Substitutions in a nanobody designed against a ParE-like toxin

The target is a bacterial protein containing a ParE-like toxin domain, from a type II toxin-antitoxin system. The site is a patch of strands and neighboring loops, with helical residues along one side.

Target sequence: MVKMMNHNRLQLLPKAEKAIKKLTKKDAALKQRLIEALRQILTDPAEAGEAKTGDLAGIYGYDIYHRGINYEIAYLIDQDDSGHVVVVVVLVGTRENFYEELKRYMKTNQAPFSKP

Starting nanobody (VHH) sequence: QVQLVESGGGLVQPGGSLRLSCAASGFTLSNLFNYWVRQAPGKGPEWLSHMSPIGRTTKYTDSVKGRFTISRDNAKNTLYLQMNSLKPDDTAVYYCVAALPGGGGLAYWGQGTQVTVSS

Modelled complex:
């Protein structure tokens, strides 16, 4: 049993935060599903989502099925200056055009963080 | 399709400077941890420096701290290593590496560029 206090941190990039607000504005149940998904991701980031390949190498996806719609949380795993894991949520949305929007967003967004 | 290509190596006198480049294609460099690694003849790999994905955190091994500077231009999808005050002991093949954190996962390696520091 590996039980340690979880120091993993969450950062929502601007488009992800905006998407969450838009998606959950009239859907409190989806909001709760997204919060639980983020909690699961923070617990074990490398295992919770599925690692992407190719153009999206380094990105993980976490799927949520809600009322007939597949939602996805795209995130990467970074670290702060102290070496703590930082989960950076880069996009949240439905599968339609999600990966094209994600590729476009990743080309233009950079925030300095820490590592090792 | 995925590729890392190092360039900028060559022959330089002790005390000189070189700037290495590593152009990435087929993936976004800042999605992964980026490293500079060198291997001198007859030695194992030495991990010199790294830069975190989206973060601006950089770290250096003691032997290069203060002389080498890692940087990244995300618009060009390119990693750099500025090497100053070069010494004969810096002679090695230099590689850039892009990898997932924690090991046991994805790692892309370039083919390397030779740096020779000699009179």
């Amino acid at each position: 049993m590996v039980k340690m206090m979880n120091h993993n941190r969450l950062q929502l990039l601007p488009k992800a935060e905006k998407a969450i607000k838009k998606l959950t504005k009239k859907d409190a149940a989806l909001k709760q599903r997204l919060i639980e998904a983020l909690r699961q991701i923070l617990t074990d980031p490398a295992e919770a989502g599925e690692a992407k390949t190719g153009d999206l190498a380094g990105i993980y996806g976490y799927d949520i099925y809600h009322r007939g719609i597949n939602y996805e949380i795209a995130y990467l795993i970074d670290q702060d200056d102290s070496g703590h894991v930082v989960v950076v949520v880069v996009l949240v949305g439905t599968r339609e055009n999600f990966y094209e929007e994600l590729k476009r967003y990743m080309k233009t967004n950079q925030a300095p963080f820490s590592k090792p | 399709q995925v590729q890392l290509v190092e360039s900028g190596g060559g022959l330089v006198q002790p005390g000189g400077s070189l700037r290495l480049s590593c152009a990435a294609s087929g993936f976004t460099l800042s999605n992964l941890f980026n490293y500079w690694v060198r291997q001198a003849p007859g030695k194992g790999p030495e991990w010199l420096s790294h830069m975190s994905p989206i973060g601006r955190t950089t770290k250096y091994t003691d032997s290069v701290k203060g002389r080498f500077t890692i940087s990244r231009d995300n618009a060009k999808n390119t990693l750099y290593l500025q090497m100053n005050s070069l010494k004969p002991d810096d002679t090695a093949v230099y590689y850039c590496v892009a990898a997932l954190p924690g090991g046991g996962g994805l790692a892309y390696w370039g083919q390397g560029t030779q740096v020779t520091v000699s009179s």

All structures and outcomes here are computed rather than measured, and real binding may differ. Numbering is sequential along each chain and follows no antibody scheme.

In the starting model, the binder's CDR2 settles around target D78: P53 rests against it, and the backbones of I54 and G55 hydrogen-bond to it. The I54 side chain meets a hydrophobic patch of target L76, V88 and F113. In CDR1, binder N31 and L32 lie against the target loop containing A57 and G58, while F33 covers target D78 and Q79. From CDR3, L100 contacts target G58 and Y60, and P101 contacts target I77. Each mutant is made from, and compared with, the best design so far, called the parent.

1. T28S is predicted to impair binding. Binder T28, in CDR1, only grazes target D55 and M106, yet the serine mutant cannot be placed on the target with confidence. Serine keeps the hydroxyl and gives up a methyl group, and such faint contacts do not explain the loss. The starting design remains the parent.

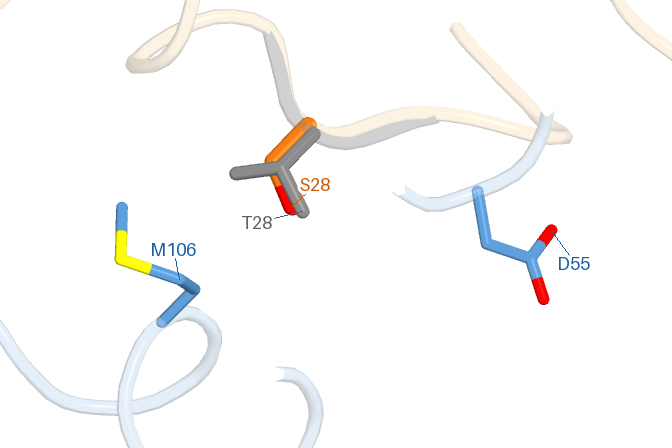
T28S overlaid on the parent's pose near target D55 and M106, with the old side chain gray, the new one orange and target residues blue. In every panel, a dashed line is a polar contact in that particular model; the text goes by what most predictions agree on, which may be fewer bonds.

2. The mutant carrying T28I+H50N+K59Y underperforms the parent in predicted binding. Binder T28 brushes target D55 and M106, K59 in CDR2 brushes target D81, and H50, also in CDR2, has no steady partner. No reliable pose emerges, and these sparse contacts do not reveal which substitution is responsible.

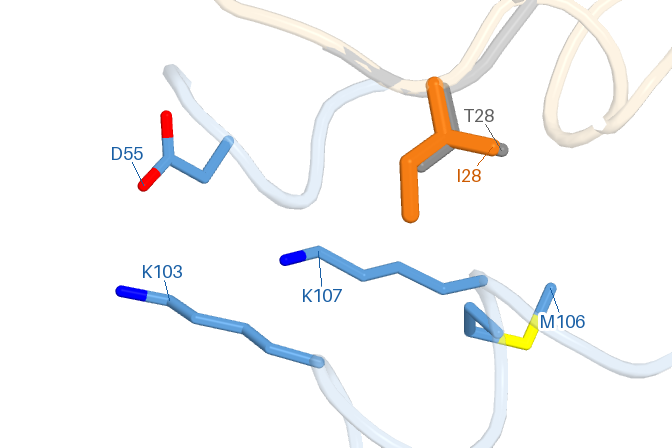
T28I overlaid on the parent's pose, with target D55, K103, M106 and K107.

3. Following N31W, modelled binding is reduced. Binder N31 hydrogen-bonds to the backbone of target A57 and fits against G58 and I59. Tryptophan replaces its compact amide with a large ring system that may be unable to reproduce this fit, although the mutant's placement is too uncertain to tell.

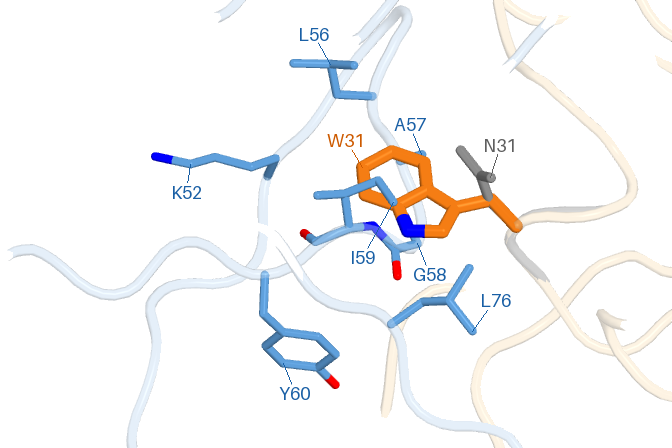
N31W overlaid on the parent's pose, with target A57, G58, I59, Y60 and L76.

4. The binder bearing N31K is expected to underperform the parent. Lysine can donate hydrogen bonds, but its charged tip lies farther out than the amide that reaches the backbone of target A57. No dependable pose is found. One possible cost is bringing a charge close to nonpolar target I59.

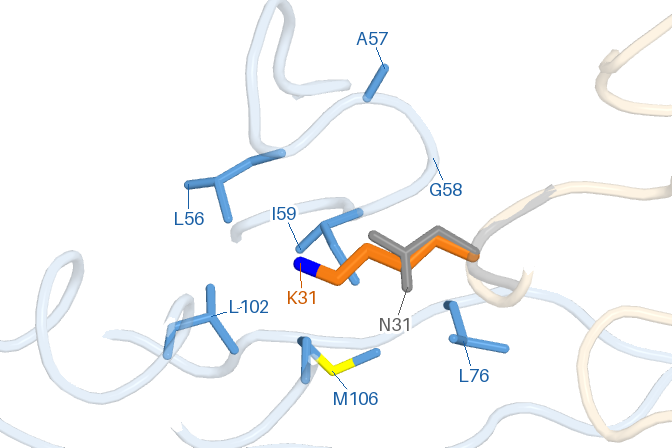
N31K overlaid on the parent's pose, with target A57, I59, L76 and M106.

5. H50V is a probable impairment, according to the prediction. Binder H50 makes no consistent target contact in this parent, yet with valine the binding mode becomes uncertain. The contacts offer no explanation, though an indirect effect on the shape of CDR2 is possible.

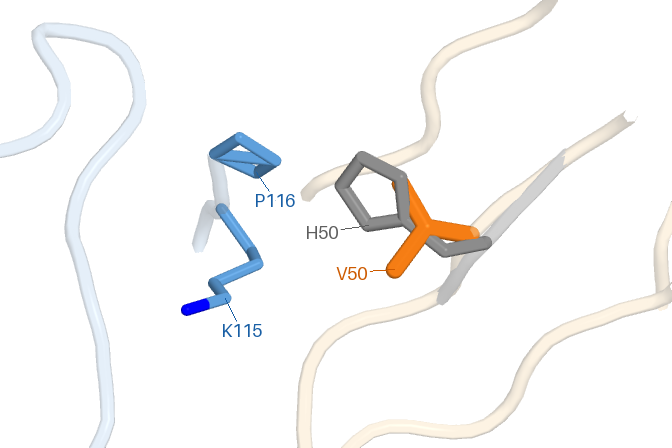
H50V overlaid on the parent's pose, with target K115 and P116.

6. The mutant carrying N31S falls short of the parent in computed binding. Serine is small and polar, so crowding is an unlikely reason for its lack of a settled pose. It may be too short either to keep the hydrogen bond to target A57 or to replace the packing against G58 and I59.

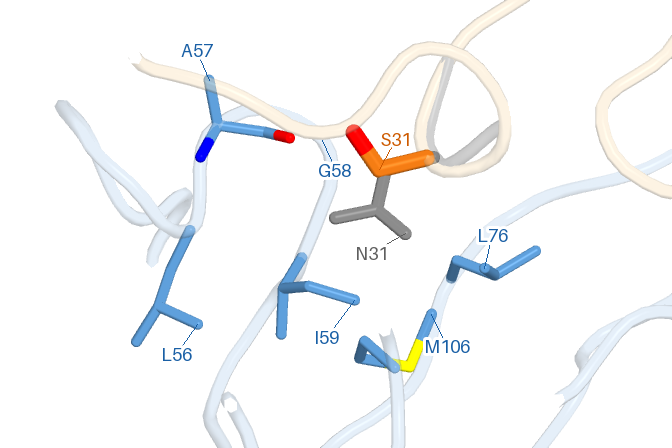
N31S overlaid on the parent's pose, with target A57, G58, I59 and L76.

7. Following N31D+F33Y+I54V, predicted binding is reduced. Aspartate lacks the donor group that binder N31 offers the backbone of target A57. Tyrosine adds a hydroxyl near target D78 and Q79, and valine trims the side chain lying on target L76, V88 and F113. Any of these could matter, and the mutant gives no trustworthy structure to inspect.

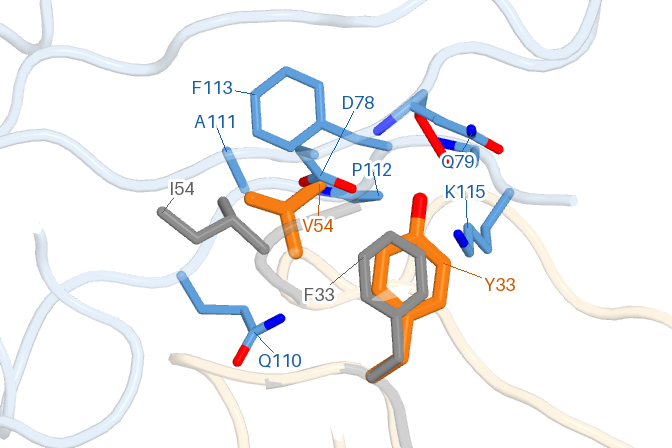
I54V and F33Y overlaid on the parent's pose, with target D78, Q79, P112 and F113.

8. The binder bearing L32F+R56N+G103R is predicted to outperform the parent. Binder F32 lies on target A57 and G58 as leucine did, and a flat ring may suit a surface with so little side chain. Binder N56 gives up a faint contact with target P112, while R103 gains one with target E47. The pose also shifts: binder N31 trades target I59 for L76, and binder S52 comes against target Q79. No single substitution can be credited, and all three pass into the new parent.

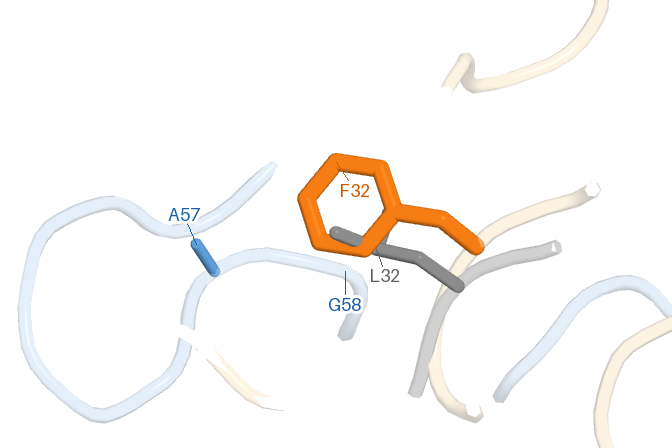
L32F with target A57 and G58.

9. F32L+S52L is predicted to be a large impairment. Binder S52, in CDR2, hydrogen-bonds to target D78 and sits against Q79. Leucine there removes the hydroxyl and adds bulk, and the mutant has no well-defined pose. Because leucine at position 32 contacted target A57 and G58 in the starting design, S52L is the likelier cause, but it is not tested alone.

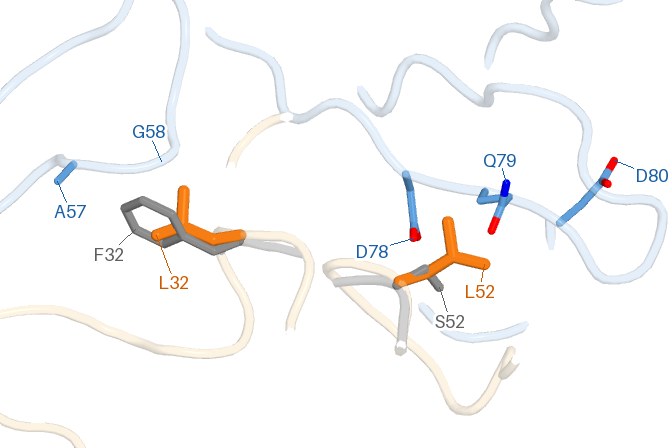
S52L and F32L overlaid on the parent's pose, with target A57, G58, D78, Q79 and D80.

10. The mutant carrying F33M+G55A falls far below the parent in modelled binding. Binder F33 spreads across target I77, D78 and Q79, and the G55 backbone bonds to D78. Flexible methionine may replace the ring poorly, or alanine may disturb the loop while adding little contact. With the placement unresolved, both remain guesses.

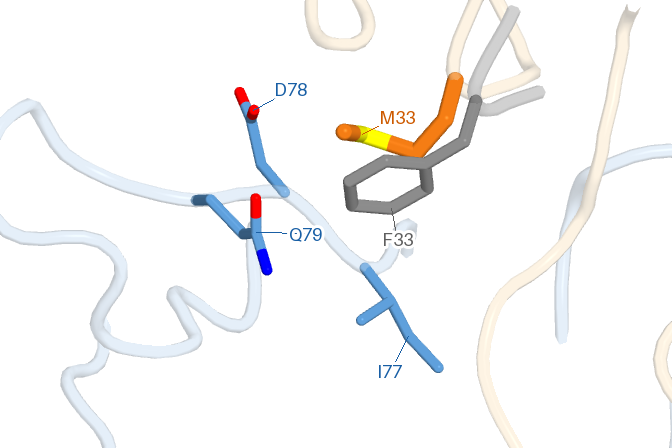
F33M with target I77, D78 and Q79.

11. Following H50L+P53I+G55N, expected binding drops sharply. In this parent, binder H50 hydrogen-bonds to target Q79, which a leucine side chain cannot do. Binder P53 and G55 both engage target D78, and replacing the proline may loosen the turn that presents them. No convincing complex forms, and the three effects cannot be separated.

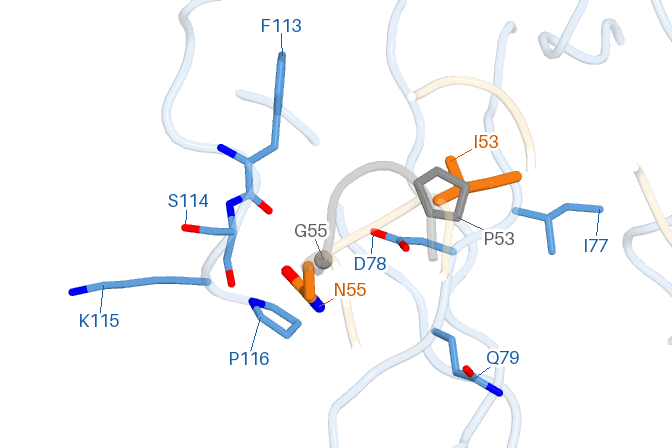
P53I and G55N overlaid on the parent's pose, with target I77, D78, Q79 and F113.

12. The binder bearing I54P+K59Q+Y108F is computed to perform far worse than the parent. Binder K59 now bonds to the backbone of target D81, and Y108 only skims target A57. The mutant's own contacts are uncertain, but I54P is a natural suspect. Proline has no backbone NH to offer target D78 and less reach toward L76, V88 and F113.

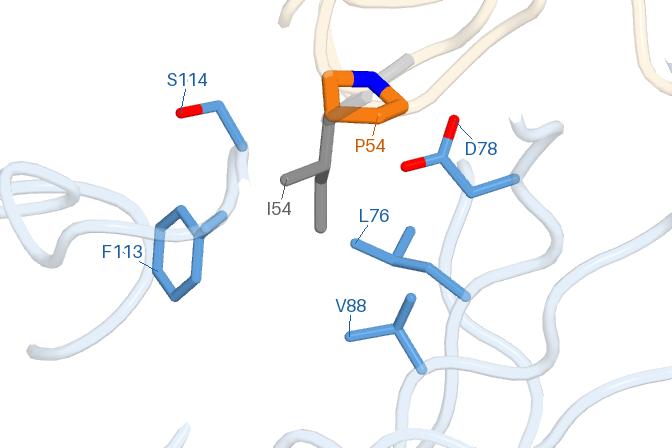
I54P overlaid on the parent's pose, with target L76, D78, V88 and F113.

13. F32G brings a large predicted loss of binding. Glycine removes the whole side chain resting on target A57 and G58, and the binder no longer takes up a clear position. Lost packing and a more flexible CDR1 are both plausible reasons.

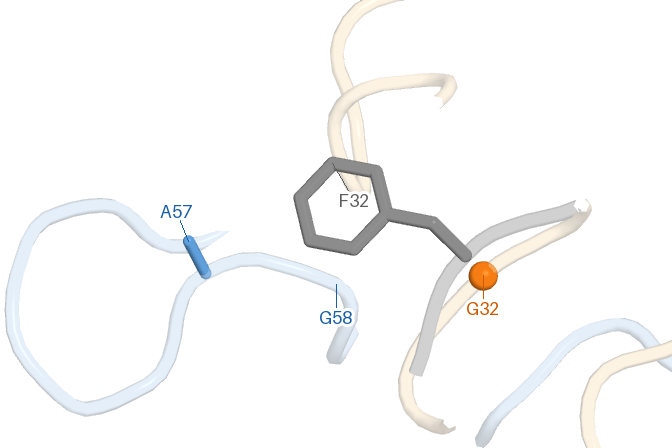
F32G overlaid on the parent's pose, with target A57 and G58.

14. The mutant carrying S52G+R103F greatly underperforms the parent in predicted binding. Glycine lacks the hydroxyl that binder S52 offers target D78, and phenylalanine removes a positive charge near target E47. Either loss could contribute to the absence of a reliable pose, since both take a suitable partner away from an acidic residue.

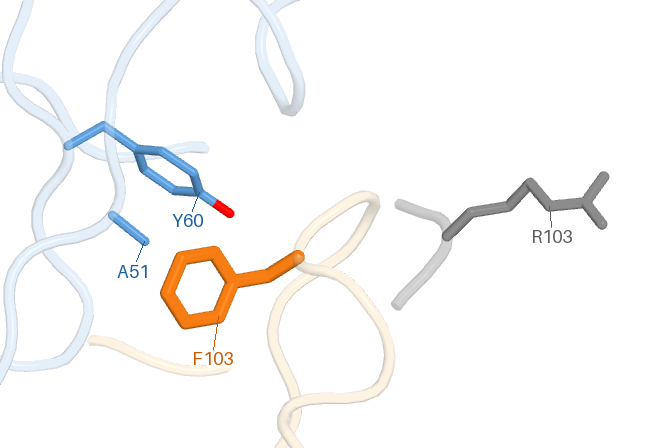
R103F overlaid on the parent's pose, with target A51 and Y60.

15. Following G55F, predicted binding is greatly enhanced. Binder G55 supplied only a backbone hydrogen bond to target D78. Phenylalanine keeps that bond and adds packing against target V86, V88 and F113, as well as Q11, D78, Q79 and D80. Nearby, binder I54 gains target P112, while binder S52 loses its packing against target Q79 and binder T57 its hydrogen bond to target D81. The gain probably comes from the ring covering hydrophobic surface that glycine left open. Glycine is therefore not required here: the earlier alanine and asparagine may have covered too little, or suffered from the substitutions accompanying them. This mutant becomes the parent.

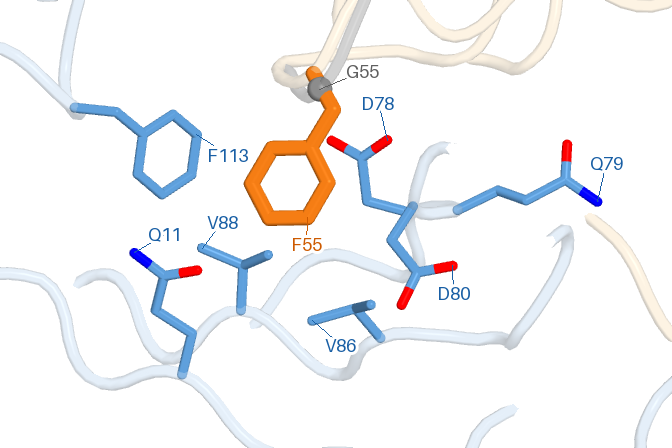
G55F with target Q11, D78, Q79, D80, V86, V88 and F113.

16. The binder bearing S52N+L100P is expected to fare far worse than the parent. Asparagine is longer than serine and may miss the geometry of the bond from binder S52 to target D78. Proline could bend CDR3 and forfeit the packing of binder L100 against target G58 and Y60. The modelled complex is too doubtful to distinguish these possibilities.

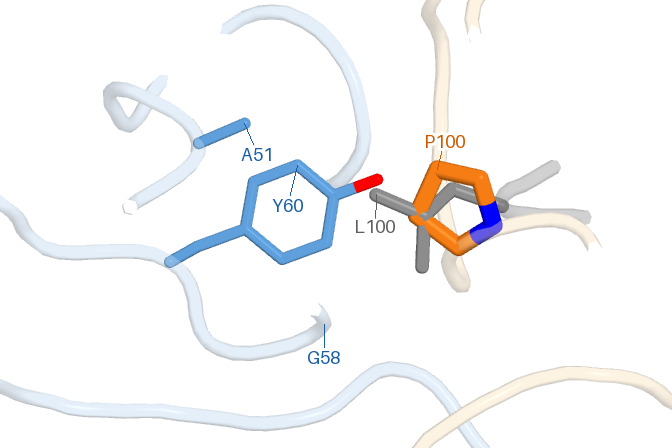
L100P overlaid on the parent's pose, with target A51, G58 and Y60.

17. F33V+I54V+K59E is modelled as a severe impairment. The valines shrink binder F33, which covers target D78 and Q79, and binder I54, which meets target L76, P112 and F113. Glutamate replaces the lysine bonded to the backbone of target D81, bringing negative charge toward an acidic loop. No secure pose results, perhaps through both poorer packing and repulsion.

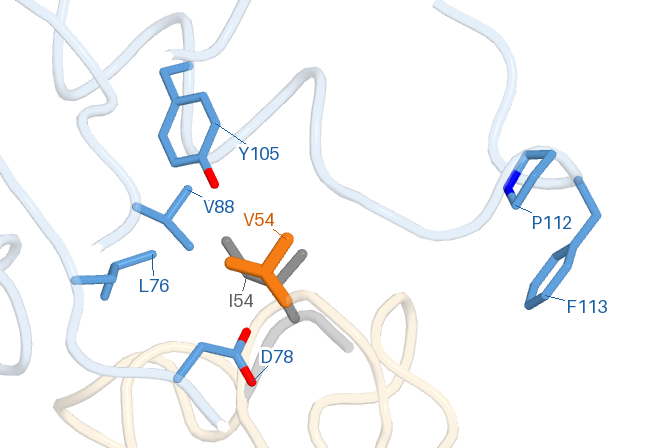
I54V with target L76, D78, V88, Y105, P112 and F113.

18. The mutant carrying P53N trails the parent by a wide margin in predicted binding. Binder P53 rests against target D78, just before the residues whose backbones bond to that aspartate. With asparagine, the binder cannot be confidently positioned. This single substitution suggests that proline's packing, its restraint of the turn, or both help hold CDR2 in place.

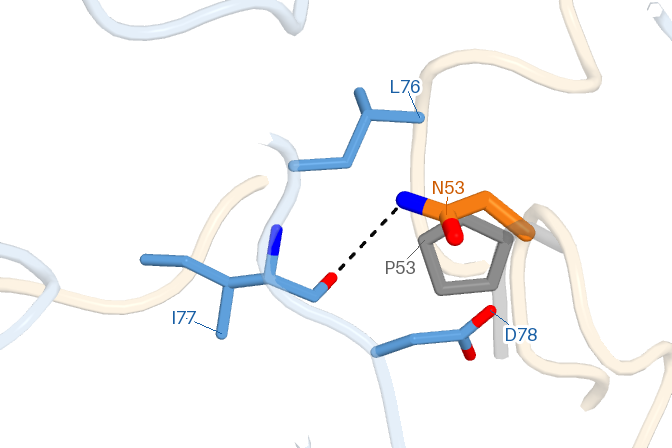
P53N with target L76, I77 and D78.

19. Following N31M+T57F, computed binding is enhanced. Binder M31 gives up asparagine's hydrogen bond to target A57 and its contacts with G58 and L76, and lies against I59 and M106 instead. That bond is thus dispensable in this setting, perhaps because a flexible, nonpolar chain finds packing that the earlier replacements could not. Binder F57 loses threonine's bond to the backbone of target Q79 but extends its contact from Q79 and D80 across D81, S82 and G83. Elsewhere, the backbones of binder P101 and R103 gain hydrogen bonds to target Y60 and E47, respectively, and binder S52 regains target Q79. Binder F32 loses target G58, and binder F55 loses target Q11 and D80. Both substitutions are kept, and their separate contributions are unknown.

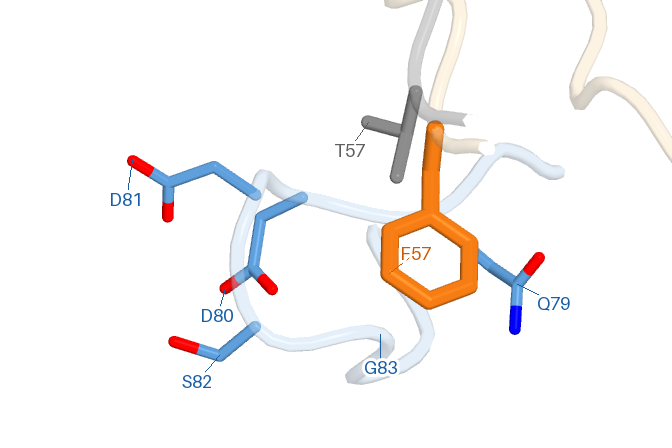
T57F with target Q79, D80, D81, S82 and G83.

The best design overall carries N31M+L32F+G55F+R56N+T57F+G103R. Its interface is modelled with confidence, and it is predicted to bind far better than the starting nanobody.

Final sequence: QVQLVESGGGLVQPGGSLRLSCAASGFTLSMFFNYWVRQAPGKGPEWLSHMSPIFNFTKYTDSVKGRFTISRDNAKNTLYLQMNSLKPDDTAVYYCVAALPGRGGLAYWGQGTQVTVSS

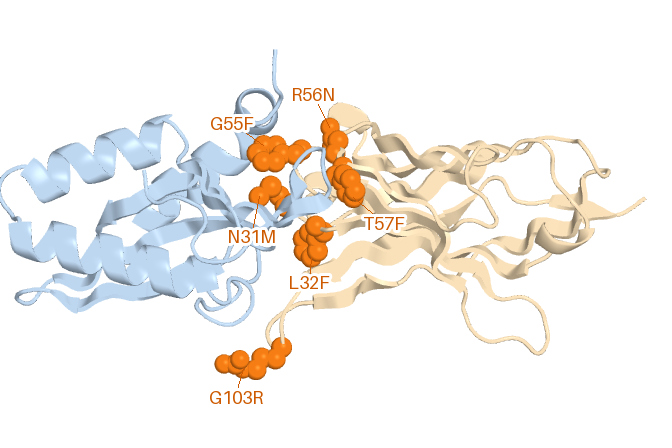
The whole final complex, with the target pale blue, the binder pale orange and side chains that differ from the start as orange spheres.

The predictions favor a binder whose CDR2 surrounds target D78 with hydrogen bonds and covers the nonpolar surface beside it. In the binder, this means a small hydroxyl side chain at 52, proline at 53, and backbone groups at 54 and 55 free to bond, with H50 bonding to target Q79. Isoleucine at 54 and phenylalanine at 55 together cover target L76, V86, V88 and F113. The ring at 55 is the only gain traced to a single substitution.

Around this core, the favored binder has aromatic rings at 32, 33 and 57, facing target A57, I77 to Q79, and Q79 to G83, respectively. It also has a flexible hydrophobic side chain at 31 for target I59 and M106. In CDR3, L100 and P101 supply packing, and R103 forms a salt bridge with target E47. Apart from the need for a side chain at 32, these preferences rest on contacts and combined substitutions, so they are less certain.

The predictions disfavor stripping binder position 32 to glycine, replacing P53, or putting tryptophan, lysine or serine at 31. Combinations that alter binder S52, shrink F33 or I54, or replace K59 also fare poorly. Even positions with little apparent contact deserve care, since T28S and H50V each reduce the starting design's predicted binding.